User: Which surface of the Fe2+/Zn2+ uptake regulation protein does this nanobody cover?

Target: MMEEIKTLFEKHGIKFTTARASIFEVLTAAHHPMSYEQIKEKMDVCMDKATFYRNIAMFEEAGMVHKFESDDRKWYFELSRNTHAHFICEHCHKIQCMEVDLGKVEGEVKSIVLKGICKGCQS

Starting nanobody: QLQLVESGGGLVQAGGSLRLSCTASGSSYEMGWFRQGPGKEREFVAVINLNTGRTYYVDSVKGRFTISRDNAKNTLYLQMNSLKSEDTAVYYCAADDEDDDDDDLYWGKGTRVTVSS

Structure prediction before any mutation:
């Protein structure tokens, strides 16, 4: 895992550091998007918020990470994938990743958000 | 040990422009700017990857601020246009040391920018 992360950073011209790798390890192990607080809690190293967002900006510009704002007004982060969407339950506010097949879209798509009621919140 | 010296801060009216400078004593992979407003946590502003030339910005300054570097003078710049009162802060230059493998950033003392309405 660490060597794979180092190779990925080299591909994108990003200096490898233990702190940067820790962010990537946490996101790689996650099966759902994570907020800054959730990532910080899981990291093996200390990183202040300003430094975290510096690293996120670099990862986002390189196409390694996506961010989006959920209906709880928090930013969430995840590793970039091909086409995908986030389903947000309007009742329990849980976020679920799902793949969607979009036709051609003109312009730059930064996020796809679906809102509704999840199965657990349906009668 | 990498040393960083900022300059160029001052008082400017909203809508105005200001250019900050930071001179480094050594070589870095990345140099950038952070800021801390009154009563706020320090936040990331901009960073440049010196190997690739790529630049990265916090969303609130995109299109208004430009980070750049003069390689001959080993000097980092932050051109700030269309300034707003919310840009009022102490601005810090930060950089890594090219010879270090660790995560340490080196910091300048900061330069104060005040944007009046």
């Amino acid at each position: 895992m660490m060597e794979e992360i180092k190779t990925l950073f080299e591909k994108h011209g990003i200096k490898f550091t233990t702190a940067r790798a820790s962010i990537f390890e946490v996101l790689t192990a996650a099966h759902h998007p994570m907020s800054y607080e959730q990532i910080k809690e899981k990291m093996d190293v200390c990183m202040d918020k300003a430094t975290f967002y510096r690293n996120i900006a670099m990862f986002e510009e390189a196409g390694m990470v996506h961010k989006f704002e959920s209906d709880d007004r928090k930013w969430y982060f995840e590793l970039s994938r091909n086409t995908h969407a986030h389903f947000i339950c309007e009742h329990c506010h849980k976020i679920q990743c799902m793949e969607v097949d979009l036709g051609k879209v003109e312009g730059e798509v930064k996020s796809i958000v679906l809102k509704g009621i999840c199965k657990g919140c349906q009668s | 040990q990498l040393q960083l010296v900022e300059s160029g801060g001052g008082l400017v009216q909203a809508g105005g422009s200001l250019r900050l400078s930071c001179t480094a004593s050594g070589s870095s992979y990345e140099m950038g700017w952070f800021r801390q407003g009154p009563g706020k946590e320090r936040e990331f502003v901009a960073v440049i990857n010196l190997n690739t030339g790529r630049t990265y910005y916090v969303d609130s300054v995109k299109g208004r601020f430009t980070i750049s570097r003069d390689n001959a003078k080993n000097t980092l710049y932050l051109q700030m246009n269309s300034l707003k009162s919310e840009d009022t802060a102490v601005y810090y230059c930060a950089a890594d040391d090219e010879d270090d493998d660790d995560d340490d950033l080196y910091w300048g003392k900061g330069t104060r920018v005040t944007v009046s309405s």

Reply: It covers a target loop carrying Lys15, Phe16 and Thr17, the adjoining helix at Thr18, Ala19 and Arg20, and a helical face from Lys49 to Glu61. All structures and outcomes here are computed predictions, with no binding measurements behind them. Numbering is sequential along each chain rather than by an antibody scheme. Each trial is compared with the template, the best design so far.

User: What do Arg54→Asn in the binder's CDR2 and Asp101→Thr in CDR3 do together?

Reply: They are predicted to strengthen binding, and both enter the template. The old residues only graze target His12 and Phe16, respectively, and the new ones have no steady partner. The contacts do not explain the gain, and neither mutation can be credited alone.

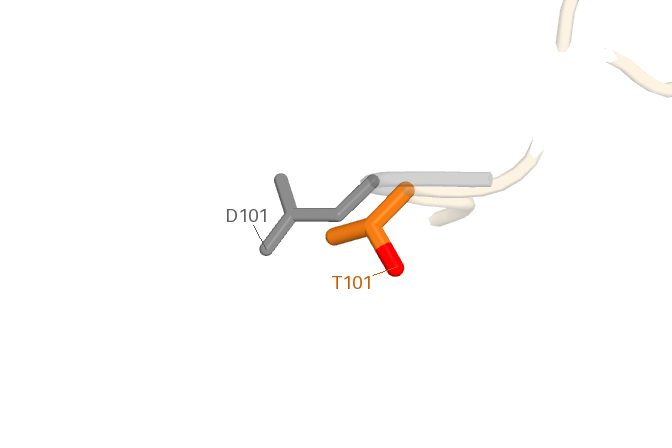
Asp101→Thr, with the old side chain gray and the new one orange; target residues, blue in these close-ups, are too distant to appear here. The close-ups each come from a single predicted structure, whose polar contacts are dashed; only those that persist from model to model count as bonds in the text.

User: And Asp102→Gln, next along CDR3?

Reply: Predicted binding is about the same, so the template stays. Aspartate brushes target Lys15, and glutamine gives up that marginal contact at no apparent cost.

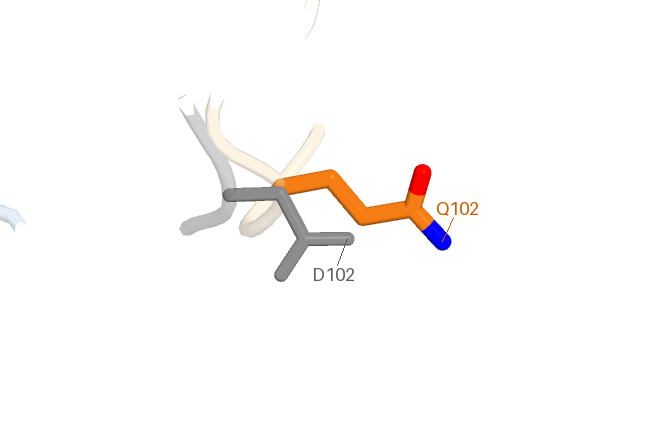
Asp102→Gln, with no target residue near enough to draw.

User: What about Glu30→Trp in CDR1?

Reply: This variant is predicted to bind far more weakly. Glutamate forms salt bridges with target Arg20 and Arg54 and rests against Met58. With tryptophan, the binder cannot be placed reliably. Lost charge pairing and added bulk are both plausible causes.

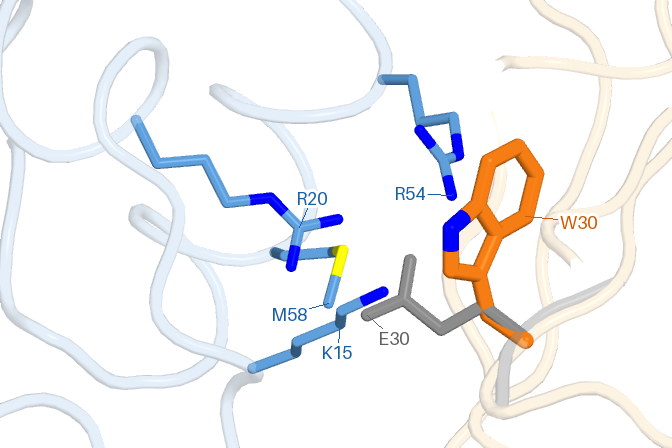
Glu30→Trp laid onto the template's pose, with target Lys15, Arg20, Arg54 and Met58.

User: How does the neighbouring Tyr29→Arg fare?

Reply: It is expected to hurt greatly. Tyrosine lies against target Lys15, whereas the arginine variant has no dependable binding geometry. Placing a positive charge beside that lysine may cause repulsion.

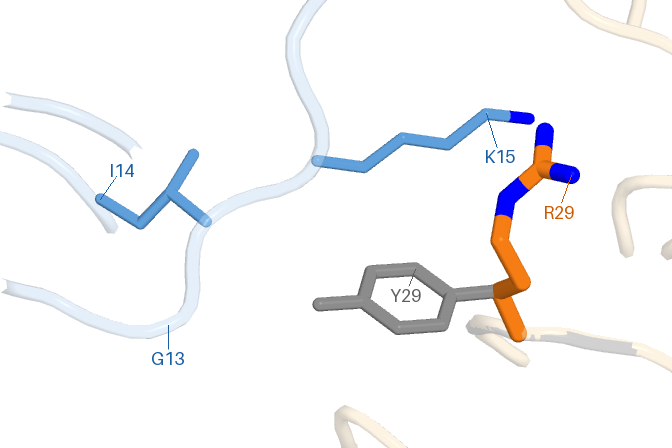
Tyr29→Arg overlaid on the template's pose, beside target Gly13, Ile14 and Lys15.

User: What happens with Asp100→Ser in CDR3?

Reply: The modelled interface improves, and serine is carried forward. Both residues make a backbone hydrogen bond to target Lys15, but binder Thr101 now adds a backbone-to-backbone bond with target Thr18. Serine may help this very acidic loop settle against the target.

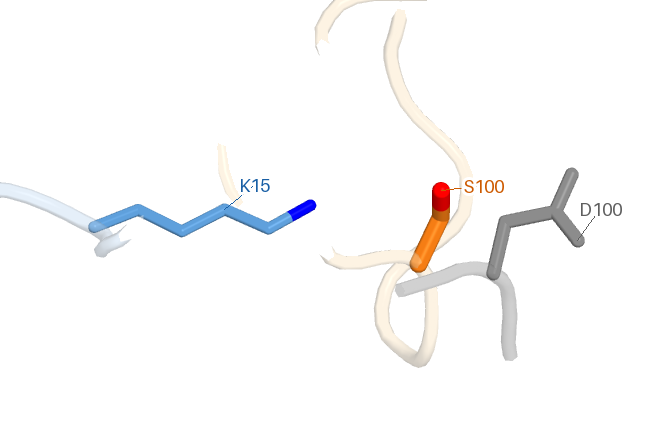
Asp100→Ser beside target Lys15.

User: And Asp102→Asn on that template?

Reply: Expected binding hardly changes, so aspartate stays. Glancing contacts with target Thr17 and Thr18 give way to equally faint ones with Lys15 and Thr17, suggesting the charge matters little here.

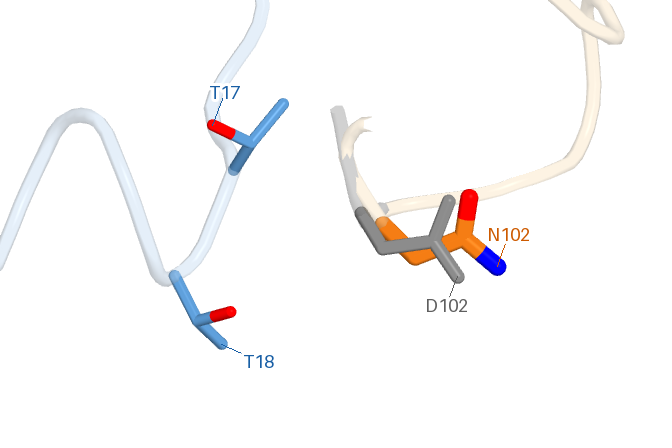
Asp102→Asn near target Thr17 and Thr18.

User: What does Asn49→Thr do in CDR2?

Reply: It is predicted to be roughly neutral and is not kept. Asparagine hydrogen-bonds to the backbone of target Gly13, while threonine merely skims Met58. That hydrogen bond appears dispensable.

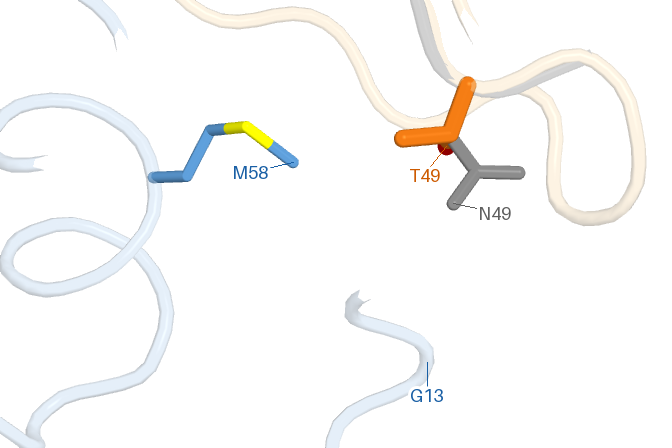
Asn49→Thr with target Gly13 and Met58.

User: What about Glu30→Leu with Tyr56→Arg, at the edge of CDR2?

Reply: The modelled interface deteriorates sharply. In the template, Glu30 pairs with both target arginines and Tyr56 covers target Ala57, Met58 and Glu61. The variant has no trustworthy placement. It removes both an acid and an aromatic ring, so either mutation, or both, could be responsible.

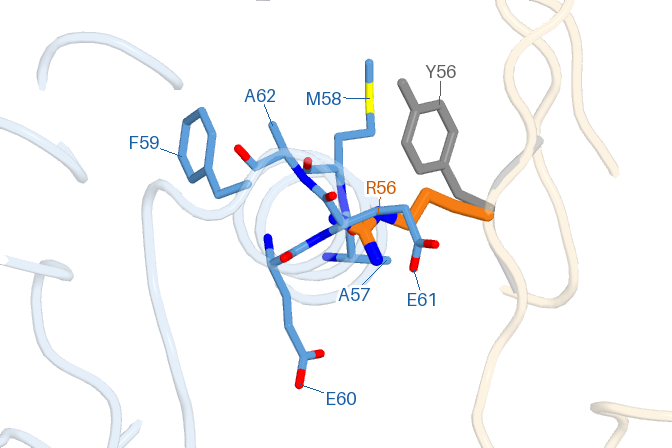
Tyr56→Arg superimposed on the template's pose, along target Ala57 to Ala62.

User: And Glu30→Asp with Tyr56→Phe?

Reply: This pair is predicted to weaken binding greatly. Aspartate retains both salt bridges and the contact with target Met58. Phenylalanine keeps target Ala57 but loses Met58 and Glu61, and binder Thr101 loses its bond to target Thr18. The shorter acid might shift the binder, or the tyrosine hydroxyl might matter; this trial cannot separate them.

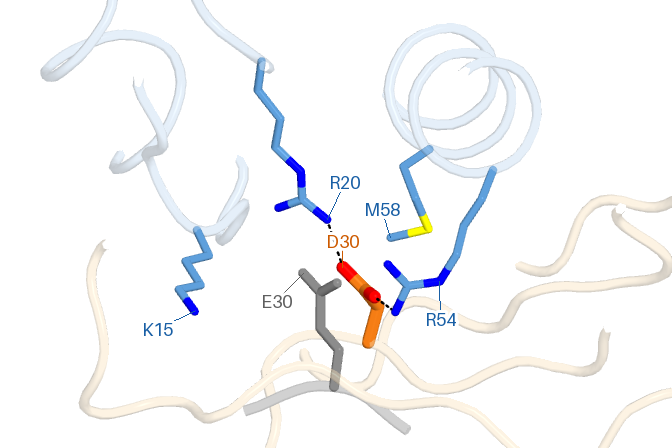
Glu30→Asp among target Lys15, Arg20, Arg54 and Met58.

User: How about Glu98→Asp in CDR3?

Reply: Predicted binding holds steady, and the template is unchanged. Either acid only brushes target Lys15, so side-chain length seems unimportant.

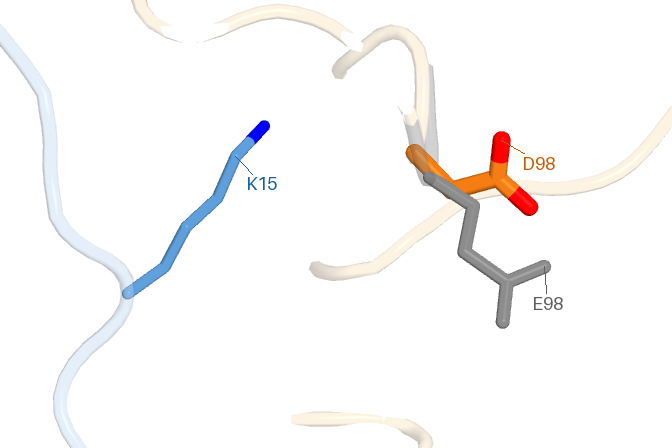
Glu98→Asp near target Lys15.

User: What does Tyr56→Trp do alone?

Reply: It is expected to hurt. Tryptophan still covers target Ala57, Met58 and Glu61, but binder Glu30 loses its salt bridge to target Arg54. The larger ring may disturb the fit elsewhere while preserving its own contacts.

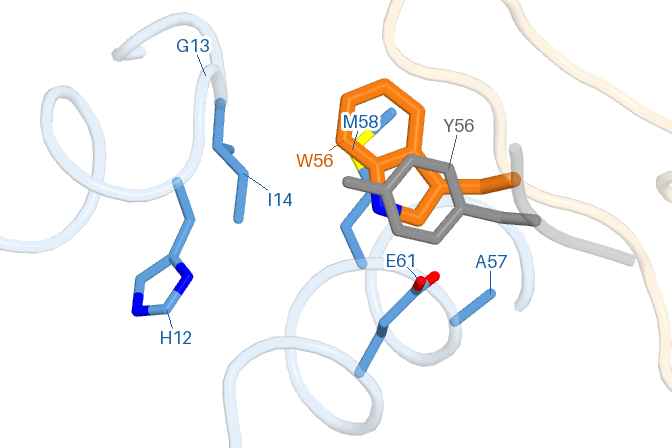
Tyr56→Trp with target residues including Ala57, Met58 and Glu61.

User: And Asp103→Gln in CDR3?

Reply: The variant is predicted to bind more weakly. Aspartate hydrogen-bonds to target Thr17 and nestles against it and Ala19; glutamine keeps only the Ala19 contact. A short acid probably suits this spot at the start of a helix, where negative charge is often favorable.

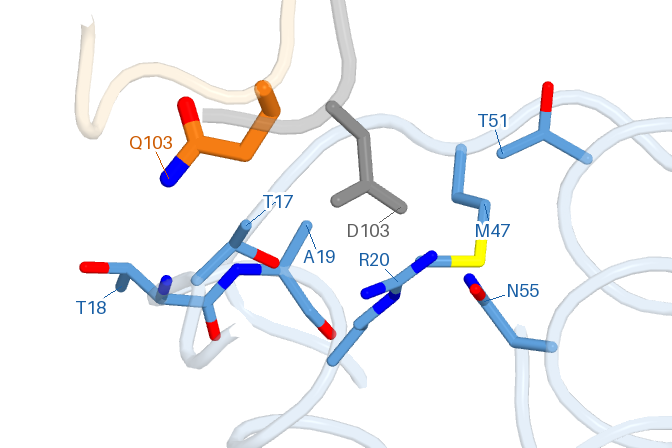
Asp103→Gln with target residues including Thr17, Thr18, Ala19 and Arg20.

User: What comes of Glu98→Tyr?

Reply: The modelled interface is about as good as before, so glutamate remains. The ring, like the acid, only grazes target Lys15, consistent with a tolerant, peripheral position.

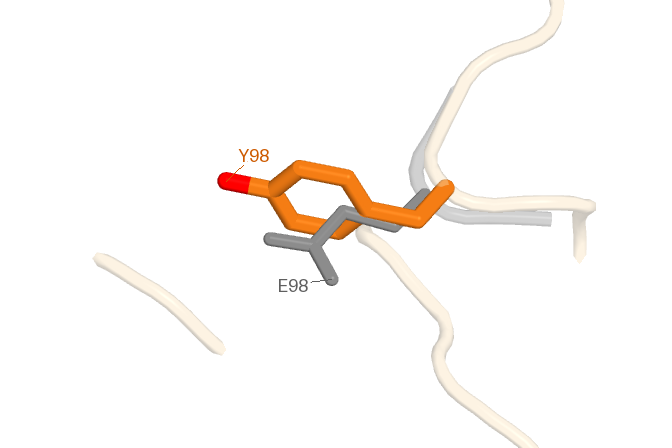
Glu98→Tyr, with no target residue close enough to show.

User: And Asp99→Thr beside it?

Reply: No real change in binding is expected, and the template stands. Neither residue makes lasting contact with the target.

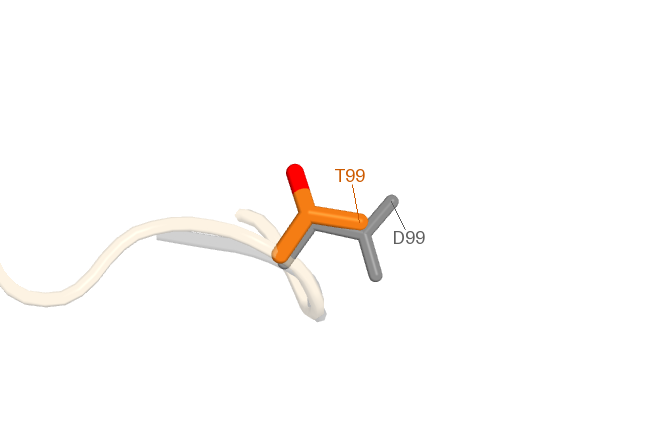
Asp99→Thr, with no target residue in drawing range.

User: How does Tyr29→Ser fare?

Reply: It leaves predicted binding much the same and is not adopted. Tyrosine's packing against target Lys15 dwindles to a faint touch with serine, which suggests the ring contributes little.

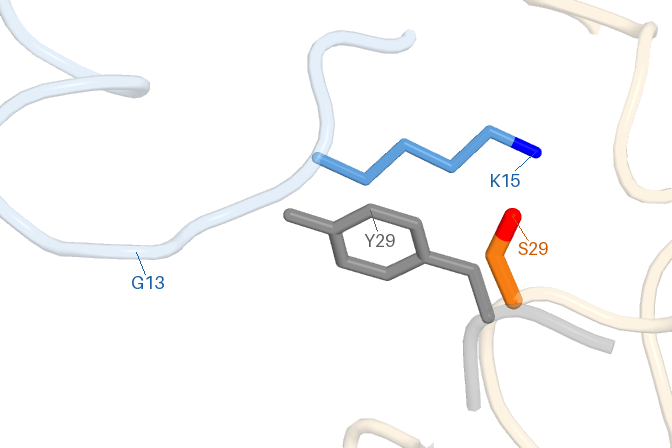
Tyr29→Ser beside target Gly13 and Lys15.

User: What about Asp97→Ser with Thr101→Glu in CDR3?

Reply: Together they are predicted to weaken binding. Asp97's backbone hydrogen bond to target Lys15 and Thr101's to target Thr18 both give way to glancing contacts. Binder Asp103 gains a salt bridge with target Arg20, apparently too little to compensate. The loop may rearrange, though neither mutation can be singled out.

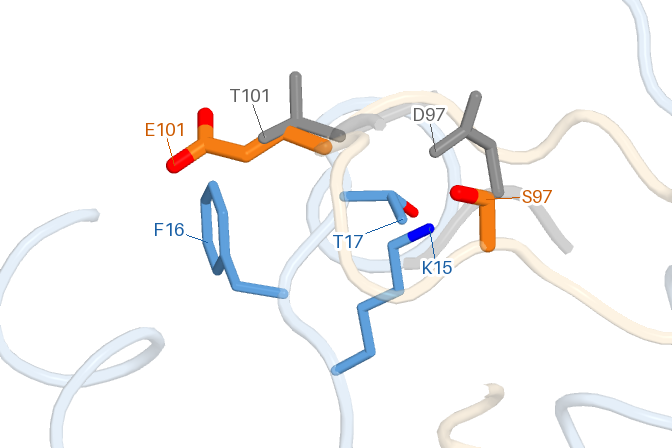
Thr101→Glu and Asp97→Ser with target Lys15, Phe16 and Thr17.

User: And Tyr29→Asp?

Reply: This variant is predicted to bind more tightly and becomes the template. Aspartate lies against target Lys15 as tyrosine does, and adds a salt bridge to it. Charge would explain the predictions at this position: arginine hurts, serine is neutral and aspartate helps.

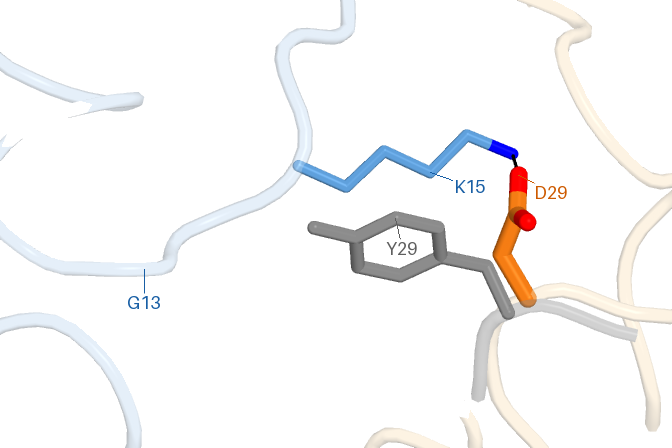
Tyr29→Asp beside target Gly13 and Lys15.

User: What does Asp102→Ser do?

Reply: Expected binding is essentially unchanged, so the template stays. Both residues just skim target Thr17. Binder Glu30 loses its packing against target Met58, without an evident penalty.

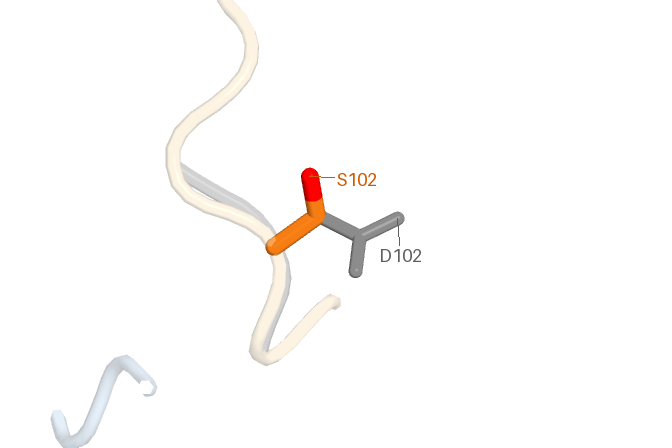
Asp102→Ser, with no target residue near enough to appear.

User: Which design is best overall?

Reply: The one carrying Tyr29→Asp, Arg54→Asn, Asp100→Ser and Asp101→Thr. It is predicted to bind far more tightly than the starting nanobody, with a confidently modelled interface.

Its sequence: QLQLVESGGGLVQAGGSLRLSCTASGSSDEMGWFRQGPGKEREFVAVINLNTGNTYYVDSVKGRFTISRDNAKNTLYLQMNSLKSEDTAVYYCAADDEDSTDDDLYWGKGTRVTVSS

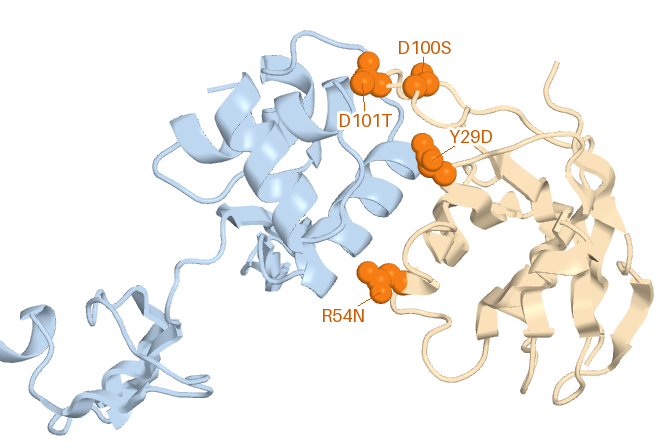
The whole final complex, with the target pale blue, the binder pale orange and the side chains that differ from the start as orange spheres.

User: What does this target want from a binder?

Reply: The predictions favor well-placed acids facing its basic residues: binder Asp29 and Asp96 at target Lys15, and binder Glu30 at target Arg20 and Arg54. Binder Asp59 also pairs with target Lys67, although it sits near the like charge of target Glu60.

Along the target's loop and adjoining helix, they favor backbone hydrogen bonds from binder Asp97, Ser100 and Thr101, plus the short, hydrogen-bonding Asp103. Acid is not needed throughout CDR3: serine is preferred at 100, and positions 98, 99 and 102 tolerate the neutral residues tried.

On the helical face, they favor tyrosine at binder position 56. The binder's hydrophobic Phe34, Phe44, Val47 and Leu105 surround target Arg54, though no trial tests them.

The changes to avoid, according to the predictions, are arginine at binder position 29, tryptophan at 30 or 56, glutamine at 103, and the paired replacements tried at 30 and 56 or at 97 and 101, even those that look chemically conservative.